Interviewer: The target is bacterial holo-[acyl-carrier-protein] synthase: MILGVGIDIIEVARIQASYERFGERFVNRILLPEEIRYCLSHKVPAPFLAARFAAKEAISKAFGTGIGAQLGWQDMEVGRKESGEPFVILHEAGQKLLAARQARAVLVSLSHTQGHAAAVAILEGLS

The starting binder is a nanobody: QVQLVESGGGSVQAGGSLRLSCAASGRTISDYAMAWFRQAPGKERENVAVIRGDDGRTYYAESVKGRFTISRDNAKNTVYLQMNSLKPEDTAVYYCAADEFGLADYRGDGFVDYWGQGTQVTVSS

Structure prediction before any mutation:
Amino acid sequence: MILGVGIDIIEVARIQASYERFGERFVNRILLPEEIRYCLSHKVPAPFLAARFAAKEAISKAFGTGIGAQLGWQDMEVGRKESGEPFVILHEAGQKLLAARQARAVLVSLSHTQGHAAAVAILEGLS
Amino acid sequence: QVQLVESGGGSVQAGGSLRLSCAASGRTISDYAMAWFRQAPGKERENVAVIRGDDGRTYYAESVKGRFTISRDNAKNTVYLQMNSLKPEDTAVYYCAADEFGLADYRGDGFVDYWGQGTQVTVSS
Repeated sequence: MILGVGIDIIEVARIQASYERFGERFVNRILLPEEIRYCLSHKVPAPFLAARFAAKEAISKAFGTGIGAQLGWQDMEVGRKESGEPFVILHEAGQKLLAARQARAVLVSLSHTQGHAAAVAILEGLS
Repeated sequence: QVQLVESGGGSVQAGGSLRLSCAASGRTISDYAMAWFRQAPGKERENVAVIRGDDGRTYYAESVKGRFTISRDNAKNTVYLQMNSLKPEDTAVYYCAADEFGLADYRGDGFVDYWGQGTQVTVSS
């Protein structure tokens, strides 16, 4: 059963501008350490940063909460399987929210071009 | 570094109008995302309206669409909330909020860097 669906699209240039202006302050608010290492390992980090930004916005929309006290930026982590496939790790308040919604998992898919990043998130129910 | 001071609150009868102002000092807020939140007695604080700094897009809570309008005057470093057709349910403390990164476009307060002190709006039936 699908309990919720979220989608987000963001311009890479907006993320690039924020990264250039705010640097570590920006990435440390939005991402966890492993996400930062992965994104910043690229020659041009902005598309990868934008994809994770879009993913977390999409996850928050799938829960219907938005990003805030119930589900913060640091309560969501976008991991990568060996294949490169993205998956979601929920921490702290995110785990509590998942249980409260009687959900099994959040599934994600991410994509980007030079100009835009997009993500979709699906909140999967237990049954 | 940024201070936000709301004004324009008060008491009004249902169907009336009020205009809230949020004056910023300390830094120019022309490229910030600015928002209004409200908190009614016994309830959680909720996002009412957002105006993005980069493209001026606006977002509204469903309960206020068509009645409230957020705007900004960059020359005065000020954000406004025009509230029309007010209902008793709109009674709350209204807070100005700022997102220095300018990126937030959805509800929740996880993007807020700076809060104002709030201004009371009371709508009598």

What is the site like?

Designer: It combines a hydrophobic patch, including target Phe22, Phe26 and Phe53, with several arginines and a loop around target Ile67. The binder engages it mostly through CDR3. Numbering is sequential along each chain. All structures here are models, and their effects on binding are computed, not measured.

Interviewer: Taking the start as the reference, would A104L with D113N be a gain or a loss for binding?

Designer: A predicted loss. In CDR3, Ala104 has no steady contact, while Asp113 forms a salt bridge with target Arg29. The mutant has no reliable pose. Losing that charge may hurt, but either mutation could be responsible.

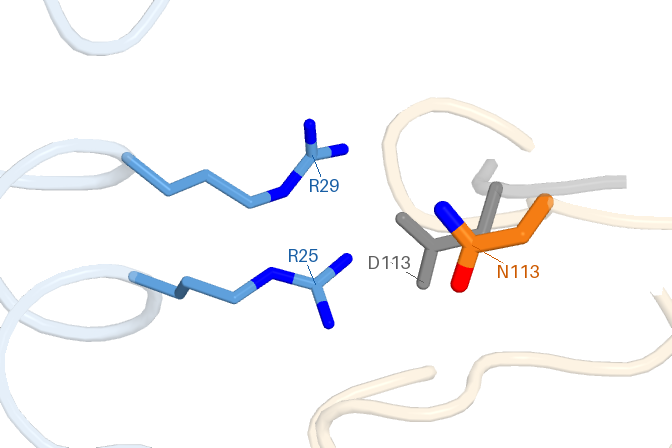
D113N beside target Arg25 and Arg29, with the old side chain gray, the new orange and target residues blue. Dashes in these pictures mark polar contacts in a single prediction; only those that persist from model to model count as bonds in the text.

Interviewer: Suppose someone swaps in D105S. Is that an upgrade?

Designer: No, more of a wash in the predictions. Binder Asp105 sits near like charges, target Asp8 and Glu57. Serine removes that repulsion but only grazes the target, and binder Tyr106 loses contact with target Gly66.

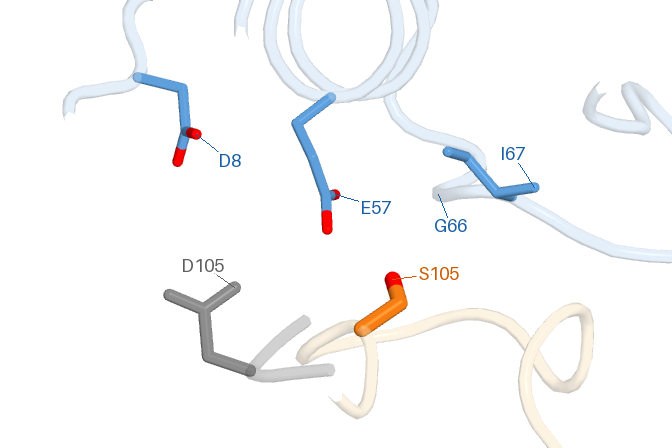
D105S with target Asp8, Glu57, Gly66 and Ile67.

Interviewer: How would you describe the impact of Y106R with G110E?

Designer: Negative, as modelled. Binder Tyr106 rests against target Lys61 and Gly66, and binder Gly110 pairs backbones with target Ile67. The mutant cannot be placed confidently, and the two effects cannot be separated.

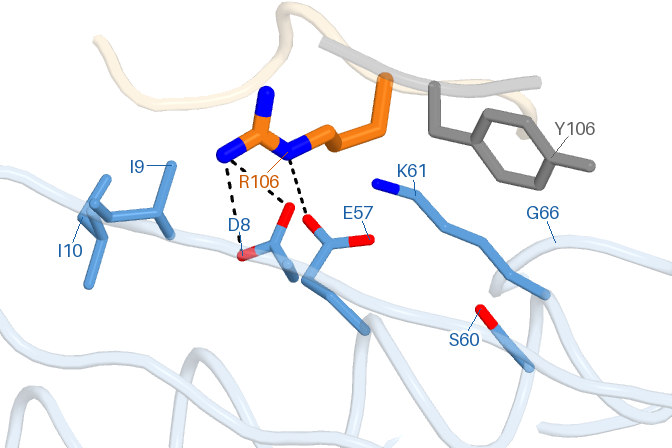
Y106R with target residues including Glu57, Lys61 and Gly66.

Interviewer: Claim: the G102D mutant and the reference bind about equally. True or false?

Designer: False; it is predicted to bind better and becomes the reference. This CDR3 position keeps its backbone hydrogen bond to target Arg14. Binder Phe101 gains one to target Ser18, while binder Tyr106 leaves target Gly66. Aspartate may act by adjusting the loop's shape.

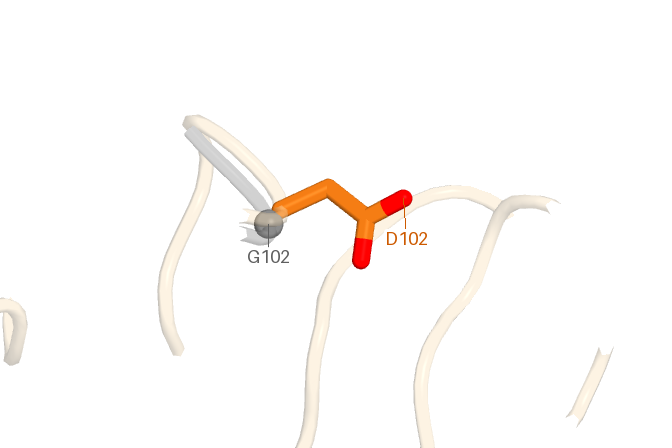
G102D, with no target residue close enough to draw.

Interviewer: Is A104L alone predicted to bind more strongly?

Designer: No, it is expected to bind more weakly. The alanine has no steady contact to lose and the mutant's placement is uncertain, so contacts don't explain this.

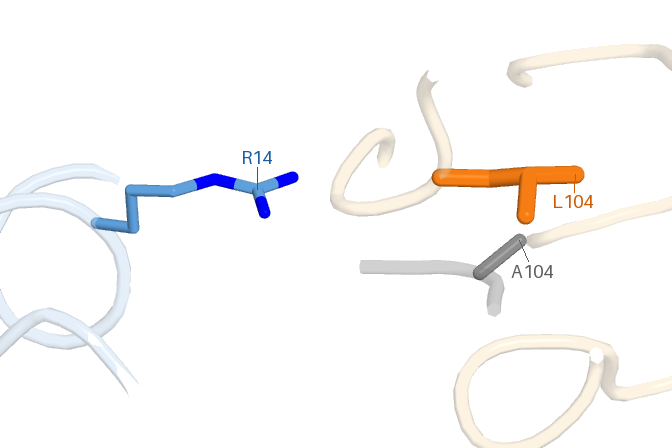
A104L beside target Arg14.

Interviewer: Where does D31Y land relative to the reference?

Designer: Far below it, by prediction. Asp31 in CDR1 forms a salt bridge with target Arg21, which neutral tyrosine cannot replace. No dependable pose emerges, suggesting that this pair helps anchor the binder.

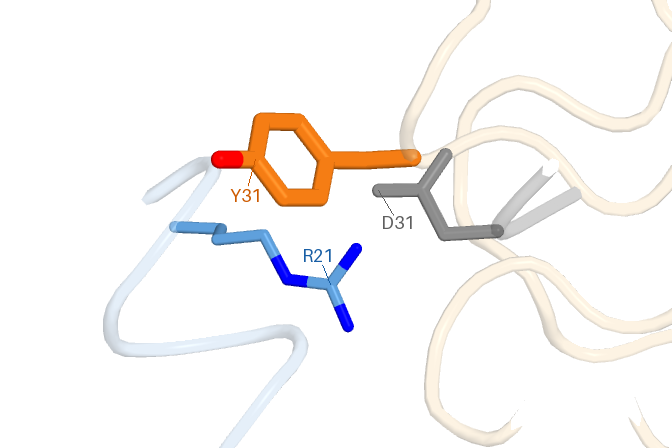
D31Y beside target Arg21.

Interviewer: Would D109E with G110S be a gain or a loss?

Designer: A large computed loss. Both original CDR3 residues hydrogen-bond backbone to backbone with target Ile67, and the glycine also bonds to target Trp73. The mutant lacks a convincing pose; larger side chains may disturb this close pairing.

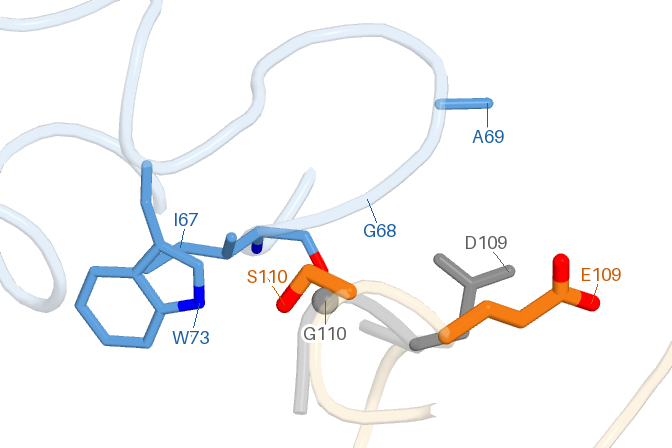
D109E and G110S with target Ile67, Gly68, Ala69 and Trp73.

Interviewer: Suppose someone swaps in F101V. An upgrade?

Designer: No, a large predicted downgrade. Binder Phe101 nestles among target Phe22, Arg25, Phe26 and Arg29. Valine is probably too short to fill that space, and the mutant has no trustworthy pose.

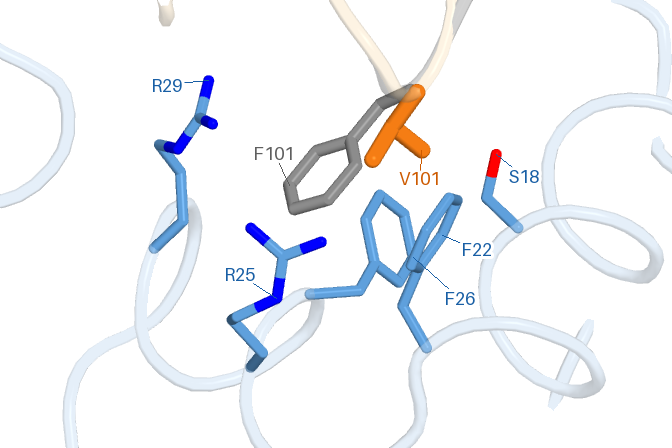
F101V laid onto the earlier design's pose, near target Phe22 and Phe26.

Interviewer: What is the impact of R107K?

Designer: Positive, the predictions say, and it joins the reference. Binder Arg107 leans on target Lys61; lysine instead hydrogen-bonds to the backbone of target Gly64 and contacts Thr65. Binder Leu103 and Tyr106 also gain packing, on target Ile15 and Gly66 respectively. With charge unchanged, fit is the likely reason.

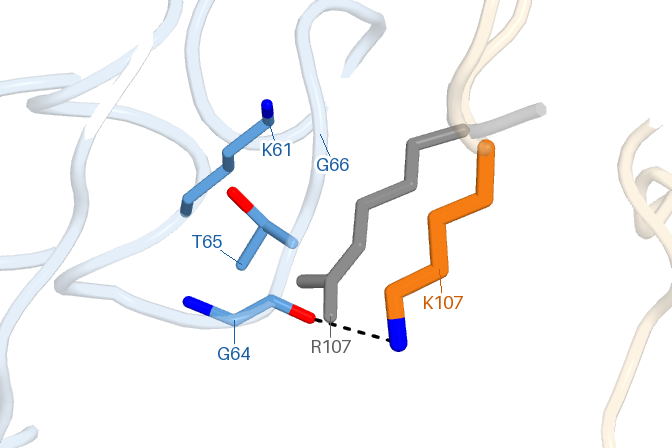
R107K with target Lys61, Gly64, Thr65 and Gly66.

Interviewer: True or false: F101V with D105R binds about as well as the reference?

Designer: False; predicted binding is far worse. Arginine removes the acid facing target Asp8 and Glu57, but valine again removes the aromatic ring. Without a credible pose, arginine's own effect is unreadable.

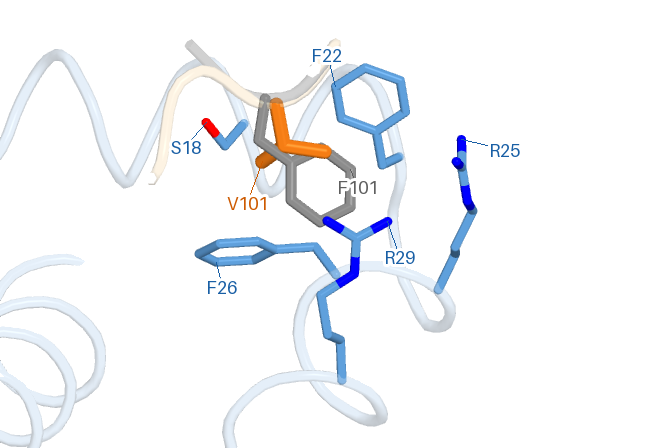
F101V with target Phe22, Arg25, Phe26 and Arg29.

Interviewer: Is A104L with F111L predicted to bind more strongly?

Designer: Yes, it appears so, and both carry forward. Binder Phe111 only brushes target Arg29 and Trp73, whereas Leu111 packs against target Phe53 and Trp73 and bonds through its backbone to Arg29. Binder Leu104 just grazes target Arg14. That points toward Leu111, without isolating it.

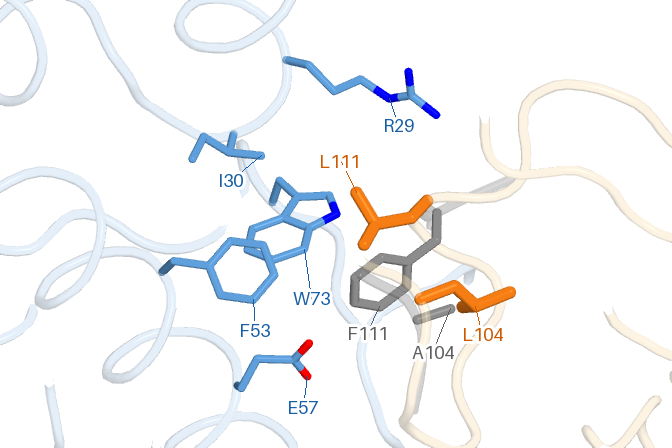
F111L and A104L with target residues including Phe53 and Trp73.

Interviewer: Where does G110S alone land?

Designer: Below the reference, as computed. Serine keeps the backbone pairing with target Ile67, still bonds to Trp73, and adds contacts with target Ile67 and Arg29. Those contacts don't explain the drop; perhaps the loop favors glycine's backbone freedom.

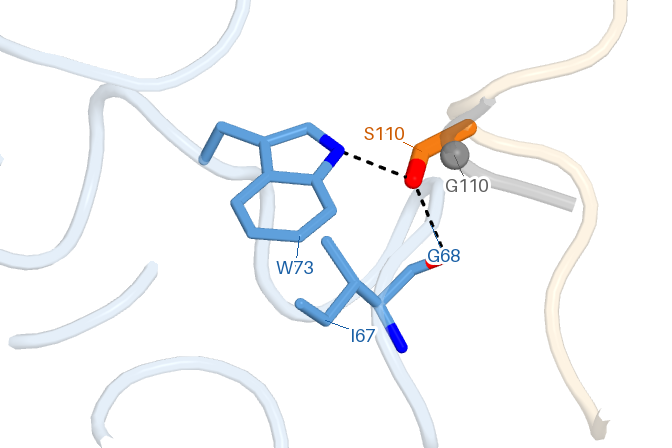
G110S with target Ile67, Gly68 and Trp73.

Interviewer: Would D54Y, R57S and D105R together be a gain or a loss?

Designer: A predicted gain, and all three enter the reference. Binder Asp105 by now pairs with target Arg14 but remains near Glu57. Arginine instead forms a salt bridge with target Asp8, hydrogen-bonds to Ile9's backbone and lies against Ile10.

CDR2 gives up contacts: position 54 trades its salt bridge with target Arg14 for a light touch on Glu11, position 57 loses its slight contact, and binder Arg52 lets go of both target residues. Arg105 plausibly drives the gain, though no mutant isolates it.

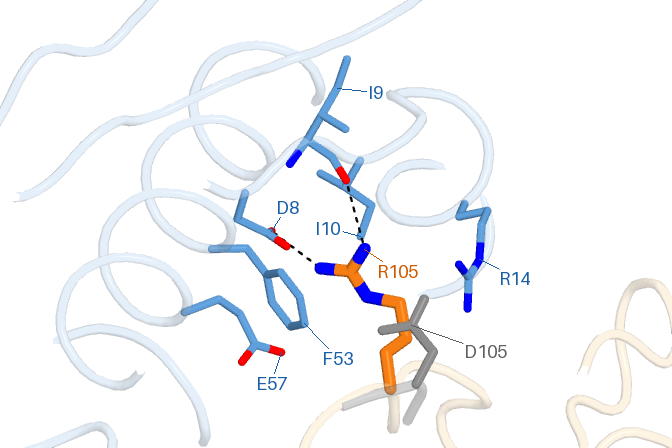
D105R with target residues including Asp8, Ile9 and Ile10.

Interviewer: Suppose F101V goes into this reference. An upgrade?

Designer: No, a steep modelled downgrade. Valine retains only target Phe22, losing the packing on Arg25, Phe26 and Arg29 and the backbone bond to Ser18. The ring's reach seems to matter.

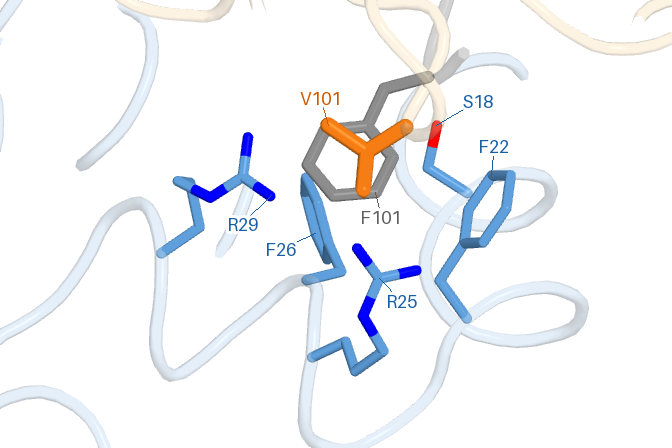
F101V with target residues including Ser18, Phe22 and Phe26.

Interviewer: How would you describe the impact of the reversal L111F?

Designer: Strongly negative, by prediction. Phenylalanine keeps target Phe53 and Trp73 and adds Arg29 and Ile30, but binder Phe101 loses target Ser18 and binder Leu103 loses target Arg14. The bulkier ring may displace the rest of CDR3.

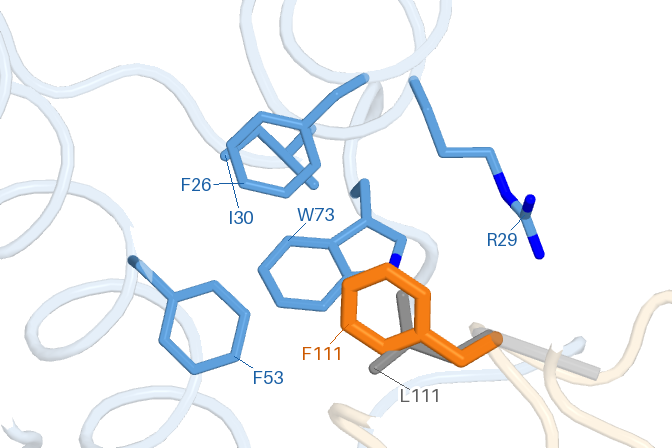
L111F with target residues including Ile30, Phe53 and Trp73.

Interviewer: Claim: G110S with L111F roughly matches the reference. True or false?

Designer: False; it is predicted to bind worse. Both new side chains add packing, yet binder Arg105 loses target Ile9 and Ile10 and nears the positive target Lys61, which binder Tyr106 no longer contacts. Local gains again seem to cost contacts elsewhere.

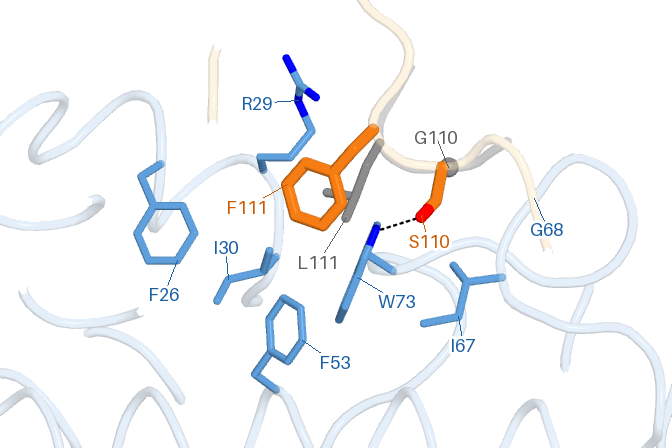
L111F and G110S with target residues including Phe53, Ile67 and Trp73.

Interviewer: Are F101V, G110S and L111F together predicted to strengthen binding?

Designer: No, they are expected to weaken it greatly. The original residues span the target's aromatic patch and Ile67 loop, and the mutant finds no reliable pose. Each mutation is also unfavorable alone.

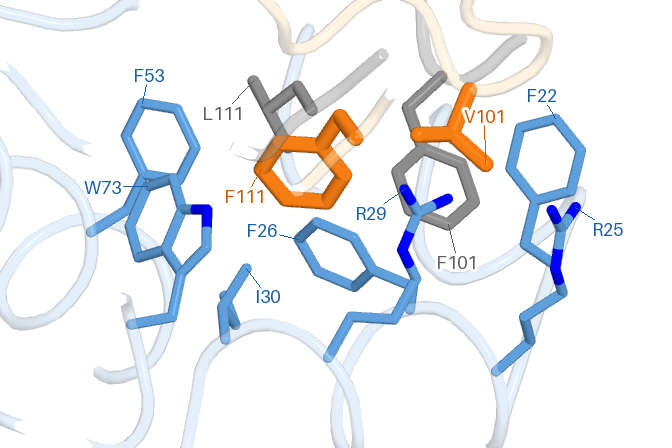
F101V and L111F with target residues including Phe22, Phe26 and Phe53.

Interviewer: Where does L111G land?

Designer: Below the reference in the predictions. Glycine abandons target Phe53 and Trp73 and only skims Arg29. Binder Leu103 shifts from target Arg14 and Ile15 toward Ile30 and Trp73, perhaps filling the vacancy, and binder Phe101 loses its bond to target Ser18.

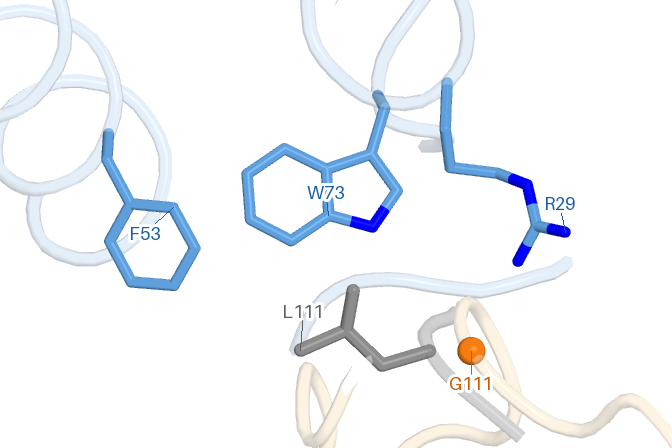
L111G with target Arg29, Phe53 and Trp73.

Interviewer: Which design is best overall?

Designer: The one carrying D54Y, R57S, G102D, A104L, D105R, R107K and F111L. It has a confidently modelled interface and is predicted to bind far better than the start: QVQLVESGGGSVQAGGSLRLSCAASGRTISDYAMAWFRQAPGKERENVAVIRGYDGSTYYAESVKGRFTISRDNAKNTVYLQMNSLKPEDTAVYYCAADEFDLLRYKGDGLVDYWGQGTQVTVSS

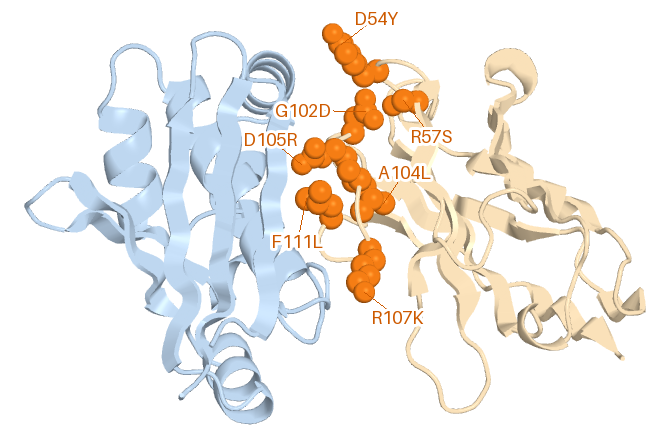
The final complex, with the target pale blue, the binder pale orange and mutated side chains as orange spheres.

Interviewer: So what does this target want from a binder?

Designer: The predictions favor a CDR3 with well-sized hydrophobic residues: aromatic Phe101 against target Phe22 and Phe26, Leu103 against target Ile15 and Phe53, and Leu111 against target Phe53 and Trp73. Around them, they favor complementary charge, with binder Asp31, Glu100 and Asp113 facing target arginines and, probably, binder Arg105 facing target Asp8.

Along the target's loop, they favor binder Lys107 and the backbone pairing of Asp109 and Gly110. Binder Asp102 also helps, apparently indirectly. Avoid shrinking binder Phe101, trading Asp31 for tyrosine, giving Gly110 a side chain, or making Leu111 much larger or smaller. Extra contacts at one position can come at the expense of the whole loop's fit.